# Fitting a helical minibinder to a Streptomyces response regulator

How can a small protein cover a greasy patch without clashing with the charges around it? This site on a Streptomyces response regulator transcription factor poses that problem: leucines and a cysteine form a mostly helical surface bordered by acidic, basic and polar side chains.

Target: MPTVLIVNDQELRRLCYHLLLDSEPDLSPVGEAAGGAEAVRMSTALRPDVVLMHIFKPGTDSIDTVRRIARGDSPPHPRVLVLAPVGPDGYAWAALAAGADALLPENTAPHELTAAIRAVEAGGAVIPPGLTRQLIDTIRRRPPASASLPTERLGALTERERQVLAAVASGWSTTEIAAHLSLAPTTVKSHVCRILTKIGARSRVQAVAFAYESGLTEPHTTRSPLPAPGRARPTL

Starting binder, 76 residues: GEEEEEEEEEEELREKLIEKIEQRLPNYDELQERGEELSEEKKHIIRLMIEILRKMADSFDKEYAEKMIKRLKKML

In silico complex, binder last:
Amino acid sequence: MPTVLIVNDQELRRLCYHLLLDSEPDLSPVGEAAGGAEAVRMSTALRPDVVLMHIFKPGTDSIDTVRRIARGDSPPHPRVLVLAPVGPDGYAWAALAAGADALLPENTAPHELTAAIRAVEAGGAVIPPGLTRQLIDTIRRRPPASASLPTERLGALTERERQVLAAVASGWSTTEIAAHLSLAPTTVKSHVCRILTKIGARSRVQAVAFAYESGLTEPHTTRSPLPAPGRARPTL
Amino acid sequence: GEEEEEEEEEEELREKLIEKIEQRLPNYDELQERGEELSEEKKHIIRLMIEILRKMADSFDKEYAEKMIKRLKKML
């Protein structure tokens, strides 16, 4: 019987998911967490088969929480199913890079959610057609390559912009990047905006794809440490 | 026997679930005391709760589910 940890910052939504899971004879809700460190601690303590995690807003600590649960120090790791807003914000790519096994829109119907939990527990990956189409469309909208475009566009970035882009592609939140580089979060957002313009990307997801395509970030890199402030630029 | 033990366990689980719902579900008086209107996001969550209660009504407690659905609709 698959066990499920519910992670959501809204108490009423946690109750909804608890009731939904209790209504299924083969699923067992084993705990609830509001997010962050509590979710990581409870995942370690309860060792659920699946973590159902809701992300309400872009950015910050939710992707790090996915990473810590899915790839933390205490195997075996639970499978991680993420509910997120539909949009071009790069959540899907970052969540997958952090270790999520499934991505669903936050408005996913109850029967689709329970079906996805079962599929993920059985070792599958679930990306609903809407999110799959979004990811495909993001890849297709990349500027057509000439013989040298990705490497030339990478050359247009400053050293600081490359550091920020590498961190974004590795799944770091704006807050994490700001703290590590001793920058205000608004300054990090400004760097991201300038990076998007310079590389011809219209979204964070396209920026992540560019980082992998240009060779700035390797495909199997889950999280590269940022260099200490004042160091040479990151190794490619 | 075995059937009696299974039925007794199901009733205990049902009663614990009802208690959890009653303790955690916001009510109209609490919302008025806080001076809060439900956000559109919370209204969406309440609509989701109604959908779930309809799905589980026959397997859980039809009378309770119908009663709770009526309460939730008043919050919308």

All structures and outcomes here come from computation, not from experiment. Each design is compared with its parent, the best design up to that point, and every substitution is in the binder.

## Design 1

In the binder, L25 and I46 only graze the target, while I52 rests against target C16, L19 and L20. What does L25->A/I46->W/I52->Y do?

It is computed to be strongly unfavorable, and no reliable binding geometry emerges. Tyrosine may be too bulky for the hydrophobic patch, but any of the substitutions could be responsible.

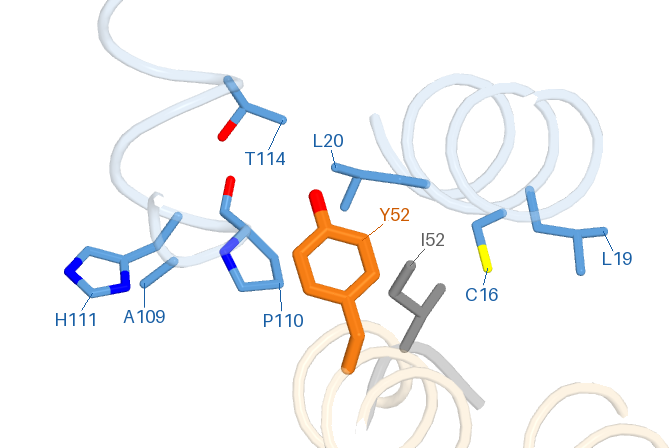
I52->Y, overlaid on the parent's pose near target C16, L19 and L20, with the old side chain gray, the new one orange and target residues blue. Here and below, any dashes link polar atoms that lie close in one sampled model; only those that persist from model to model count as bonds in the text.

## Design 2

Binder L17 meets target L19 and D22, binder L25 is peripheral, and binder I45 lies against target L12 and R13. How does L17->P/L25->F/I45->M fare?

Affinity is expected to fall sharply. The binder's placement is too uncertain to assign contacts. Proline, which lacks a backbone hydrogen-bond donor, may disrupt helix 1, though it is not tested alone.

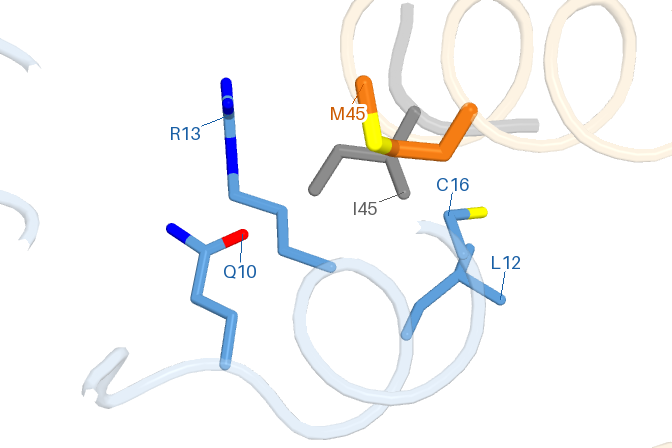
I45->M beside target L12, R13 and C16.

## Design 3

Binder R24 forms salt bridges with target E11 and E32 and touches L15, but also sits near positive target R14. What follows from R24->Q?

The computed effect is neutral. Glutamine merely brushes target L12, while binder H44 gains hydrogen bonds to target Y17 and the E106 backbone. These bonds and the relief of repulsion may offset the lost bridges.

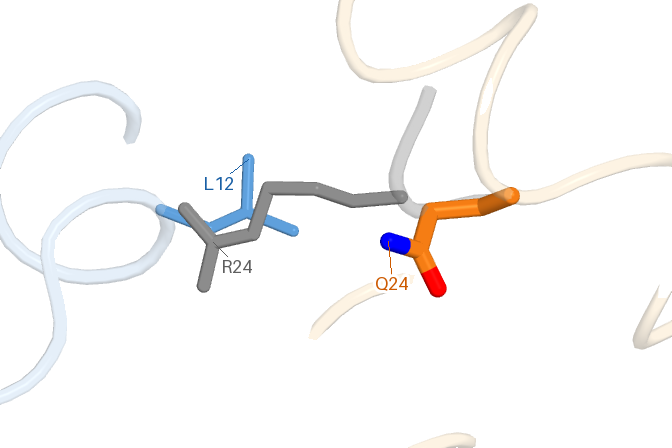
R24->Q near target L12, with the parent overlaid on the new pose.

## Design 4

Binder E41 hydrogen-bonds to target Q10, binder I45 covers target L12 and R13, and binder P26 and K42 make only glancing contact. Does P26->V/E41->D/K42->H/I45->T change the prediction?

Expected affinity stays about the same. D41 keeps the bond to target Q10, pairs with R13 and touches F56, while binder T45 hydrogen-bonds to target R13. Binder V26 and H42 make no lasting contact. The polar gains may balance a smaller hydrophobic surface at 45.

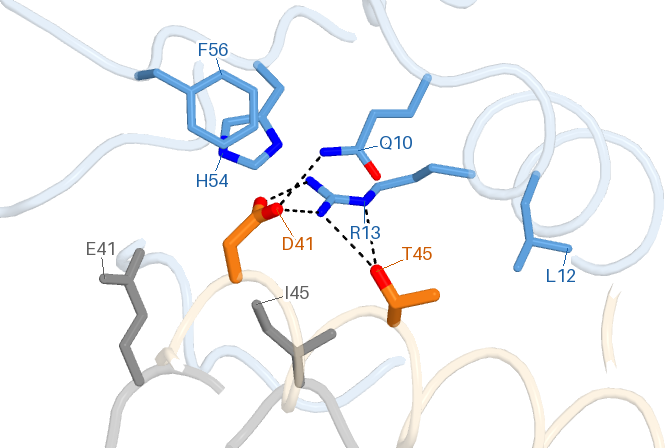
E41->D/I45->T near target Q10, L12, R13 and F56, with the parent overlaid on the new pose.

## Design 5

Binder M56 leans on target S23, and positions 24, 41 and 45 retain their starting contacts. What about R24->Q/E41->D/I45->M/M56->Y?

Together they are computed to make little difference. Binder Y56 hydrogen-bonds to the backbone of target L19 and S23, and binder M45 extends to target C16. Binder D41 pairs with target R13 but approaches acidic E106, and the bridges from 24 vanish, so gains and losses may cancel.

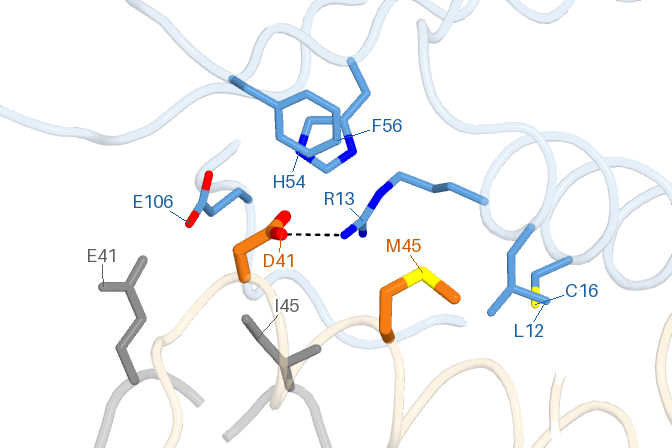
E41->D/I45->M near target L12, R13, C16 and E106, with the parent overlaid on the new pose.

## Design 6

Binder L13, in helix 1, has no consistent contact with the target. Does L13->R matter?

It is expected to enhance affinity, and this design becomes the parent. The arginine only skims target D22. Elsewhere, binder E41 gains a salt bridge to target R13, binder K42 reaches target L12, and target C16 trades binder I52 for I45. A positive charge near D22 may help, or the benefit may be indirect.

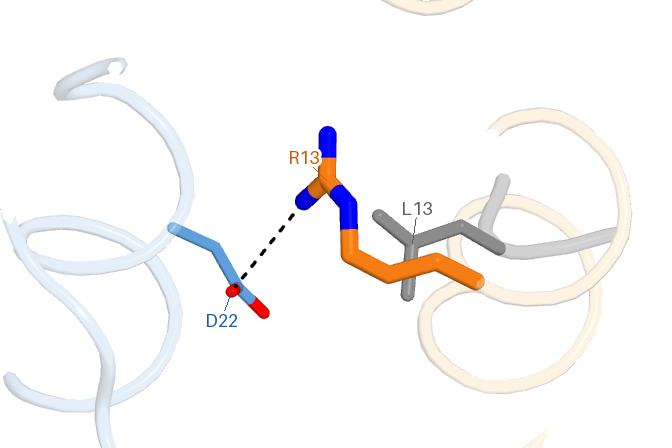
L13->R near target D22.

## Design 7

Binder I45 now touches target L12, R13 and C16. What does I45->M do by itself?

The substitution is computed to be unfavorable. Methionine keeps target L12 and R13 but loses C16. In this setting, branched isoleucine may fill the space better than a flexible chain.

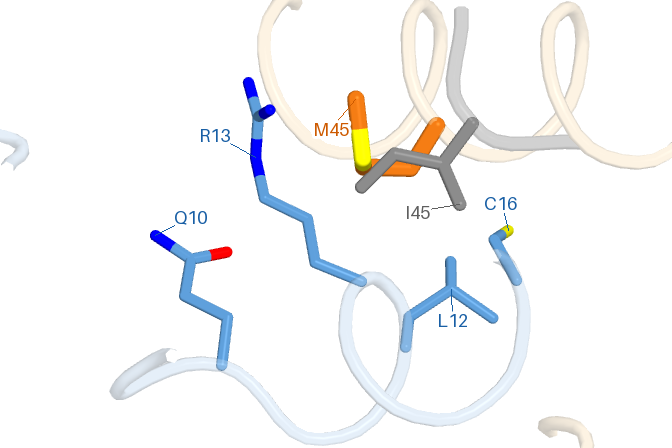
I45->M among target L12, R13 and C16.

## Design 8

Binder E41 engages target Q10 and R13, and binder K42 touches target L12. What happens when I45 changes along with them, in E41->D/K42->Q/I45->M?

The combination is computed to be favorable and is carried forward. D41 keeps the salt bridge but loses target Q10, Q42 still touches target L12, and M45 retains target C16 this time. The contacts do not explain the gain, but methionine's effect seems to depend on its neighbors.

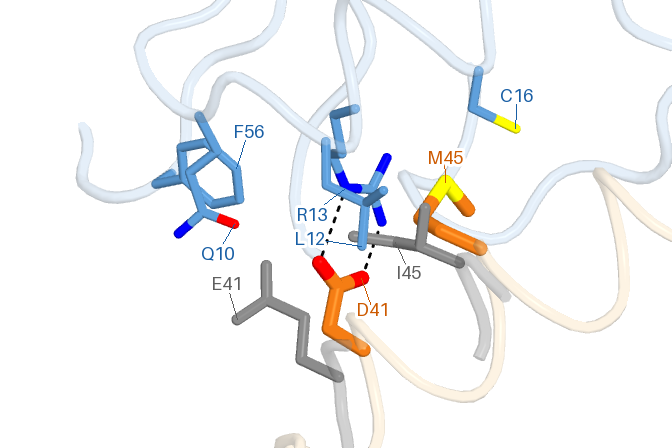
E41->D/I45->M near target Q10, L12, R13 and C16.

## Design 9

Binder R24 still bridges to target E11 and E32, binder L48 contacts target C16 and P110, and binder I52 contacts target L19 and L20. How does R24->E/L48->M/I52->M compare?

It is expected to reduce affinity. The binder shifts, M48 adds target Y17, and M52 adds target C16. However, the bridges from 24 disappear, binder K20 leaves target L15 and H18, and binder E10 nears acidic target D22. These costs may outweigh the extra packing.

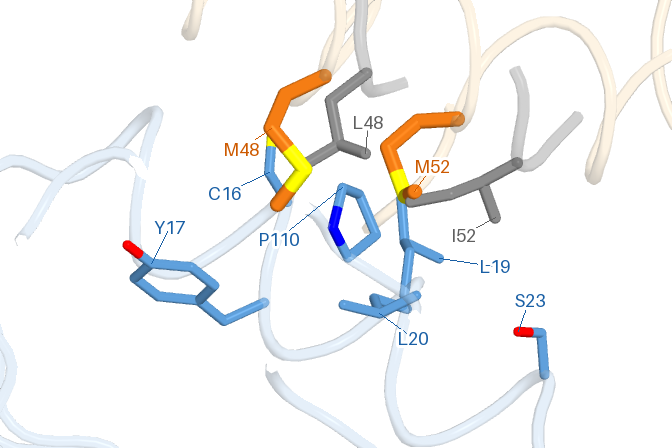
L48->M/I52->M against target C16, Y17, L19, L20 and P110.

## Design 10

Binder L17 touches target L19, binder H44 grazes target N107, binder R24 holds its bridges, and M75 in helix 3 lacks stable target contact. What is the result of L17->F/R24->E/H44->Y/M75->L?

Affinity is expected to rise, making this the new parent. The binder again shifts and loses the bridges from 24, while L75 stays off the interface. F17 spreads over target L15, C16 and L19. Y44 lies against target R13, N107 and T108, hydrogen-bonding to Y17 and the T108 backbone. Since R24->E also appears in design 9, the aromatic rings are the likelier cause, though neither is isolated.

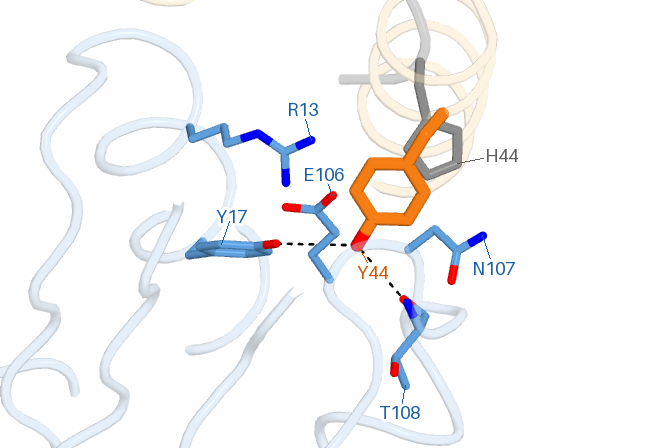
H44->Y among target R13, Y17, N107 and T108.

## Design 11

Binder L48 now contacts target C16, Y17 and P110, binder M56 contacts target L19 and S23, and binder A57 has no regular partner. What comes of L48->M/M56->Y/A57->F?

The computed result is essentially unchanged. M48 adds target L20, Y56 bonds to the target backbone as before, and F57 finds no partner. Binder I52 loses target L20 and binder Y44 loses its bond to target Y17, which may cancel the gains.

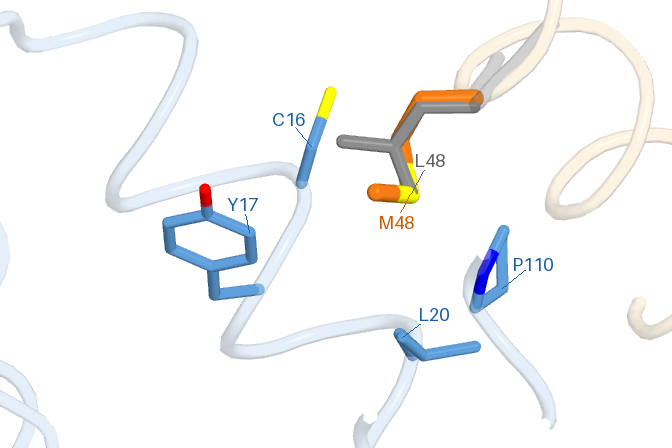
L48->M beside target C16, Y17, L20 and P110.

## Design 12

Binder E10 hydrogen-bonds to target H18 but lies near acidic D22. Binder L25 is now off the interface, and binder M56 touches target L19 and S23. How does E10->R/L25->I/M56->Y fare?

This set is computed to be favorable and replaces the parent. R10 forms a salt bridge with target D22, Y56 bonds to the backbone of target L19 and S23, and I25 stays clear. Binder L48 loses target P110. Turning repulsion into attraction is the most plausible reason, since earlier designs containing M56->Y show no net gain.

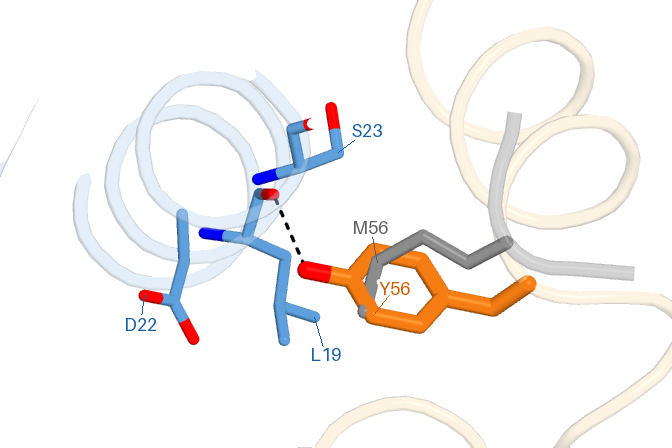
M56->Y beside target L19, D22 and S23.

## Design 13

Binder K16 pairs with target E11 and touches L15, while binder Y44 and Y56 both hydrogen-bond to the target backbone. What does K16->I/Y44->H/Y56->V do?

Lower affinity is expected. I16 keeps only target L15, H44 engages only target N107, and V56 loses steady contact. Binder D41 also approaches acidic target E106. The lost salt bridge and tyrosine contacts probably all contribute, but their shares cannot be separated.

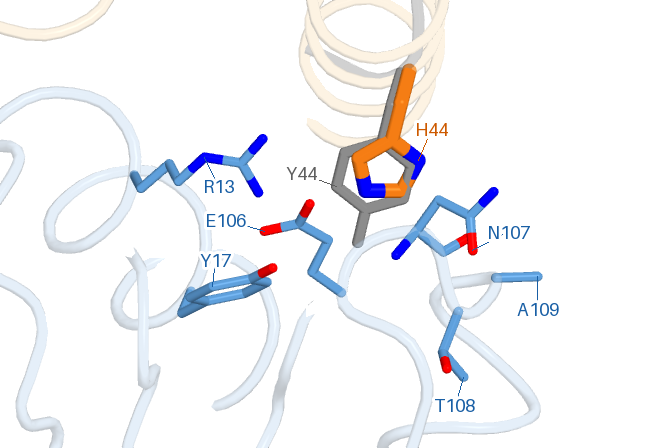
Y44->H near target R13, Y17, N107 and T108.

## Design 14

Binder D41 forms a salt bridge with target R13. What happens when D41->E lengthens it?

The change is computed to be roughly neutral, and the parent stays. Glutamate makes the same bridge, suggesting that charge matters more than length here.

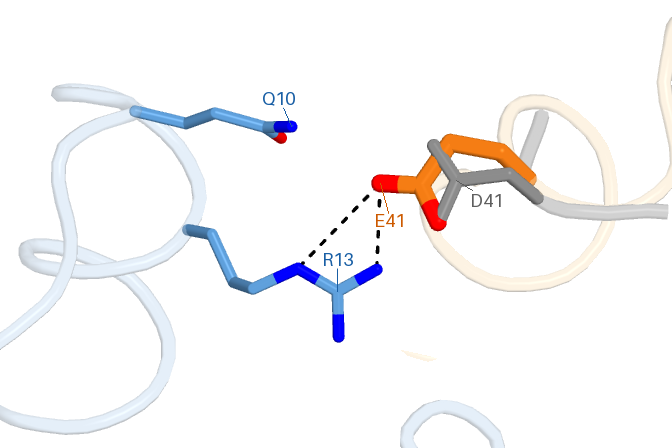
D41->E near target Q10 and R13.

## Design 15

Binder R10, K16 and D41 pair with target D22, E11 and R13, respectively. What is the effect of R10->Q/K16->M/D41->I?

The design is computed to be unfavorable. Q10 only grazes target D22, M16 keeps just target L15, and I41 rests against target E106. Nonpolar contact apparently cannot replace these salt bridges as a group.

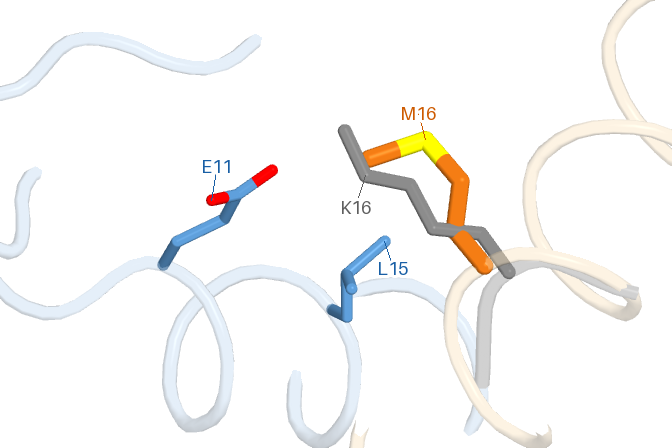
K16->M near target E11 and L15.

## What this target wants

Design 12 is the best overall, with a confidently modelled interface and a large predicted improvement over the start. It carries the substitutions of designs 6, 8, 10 and 12.

Final binder: GEEEEEEEEREERREKFIEKIEQEIPNYDELQERGEELSEDQKYMIRLMIEILRKYADSFDKEYAEKMIKRLKKLL

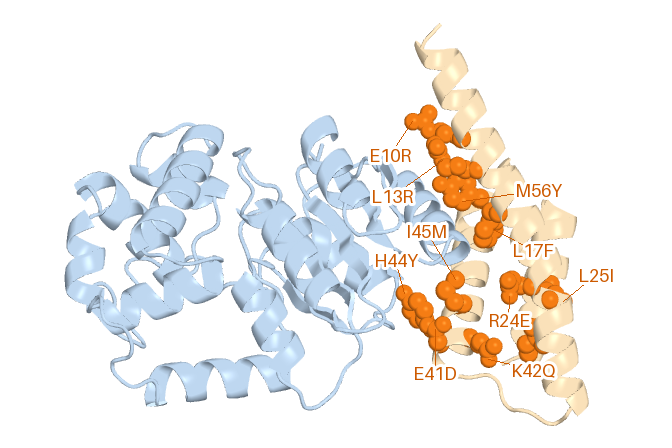
The final complex, with the target pale blue, the binder pale orange and side chains that differ from the start as orange spheres.

The predictions favor a hydrophobic center, with binder F17, M45, L48 and I52 covering target L12, L15, C16, L19 and L20. Tyrosines at binder 44 and 56 suit the edges, combining packing with hydrogen bonds to the target backbone.

Around that center, they favor complementary charges. Binder R10 faces target D22, binder K16 and K20 face target E11, and binder K55 faces target E24. Either acid at binder 41 can pair with target R13. Arginine at binder 13, which ends up hydrogen-bonded to target H18, is the only substitution computed to help alone, while the starting bridges from binder 24 appear dispensable.

The predictions argue against stripping the rim's salt bridges, replacing both tyrosines, or introducing methionine at 45 without its accompanying changes. Proline within helix 1 and added bulk at 46 and 52 also look risky, although each is seen only in combination.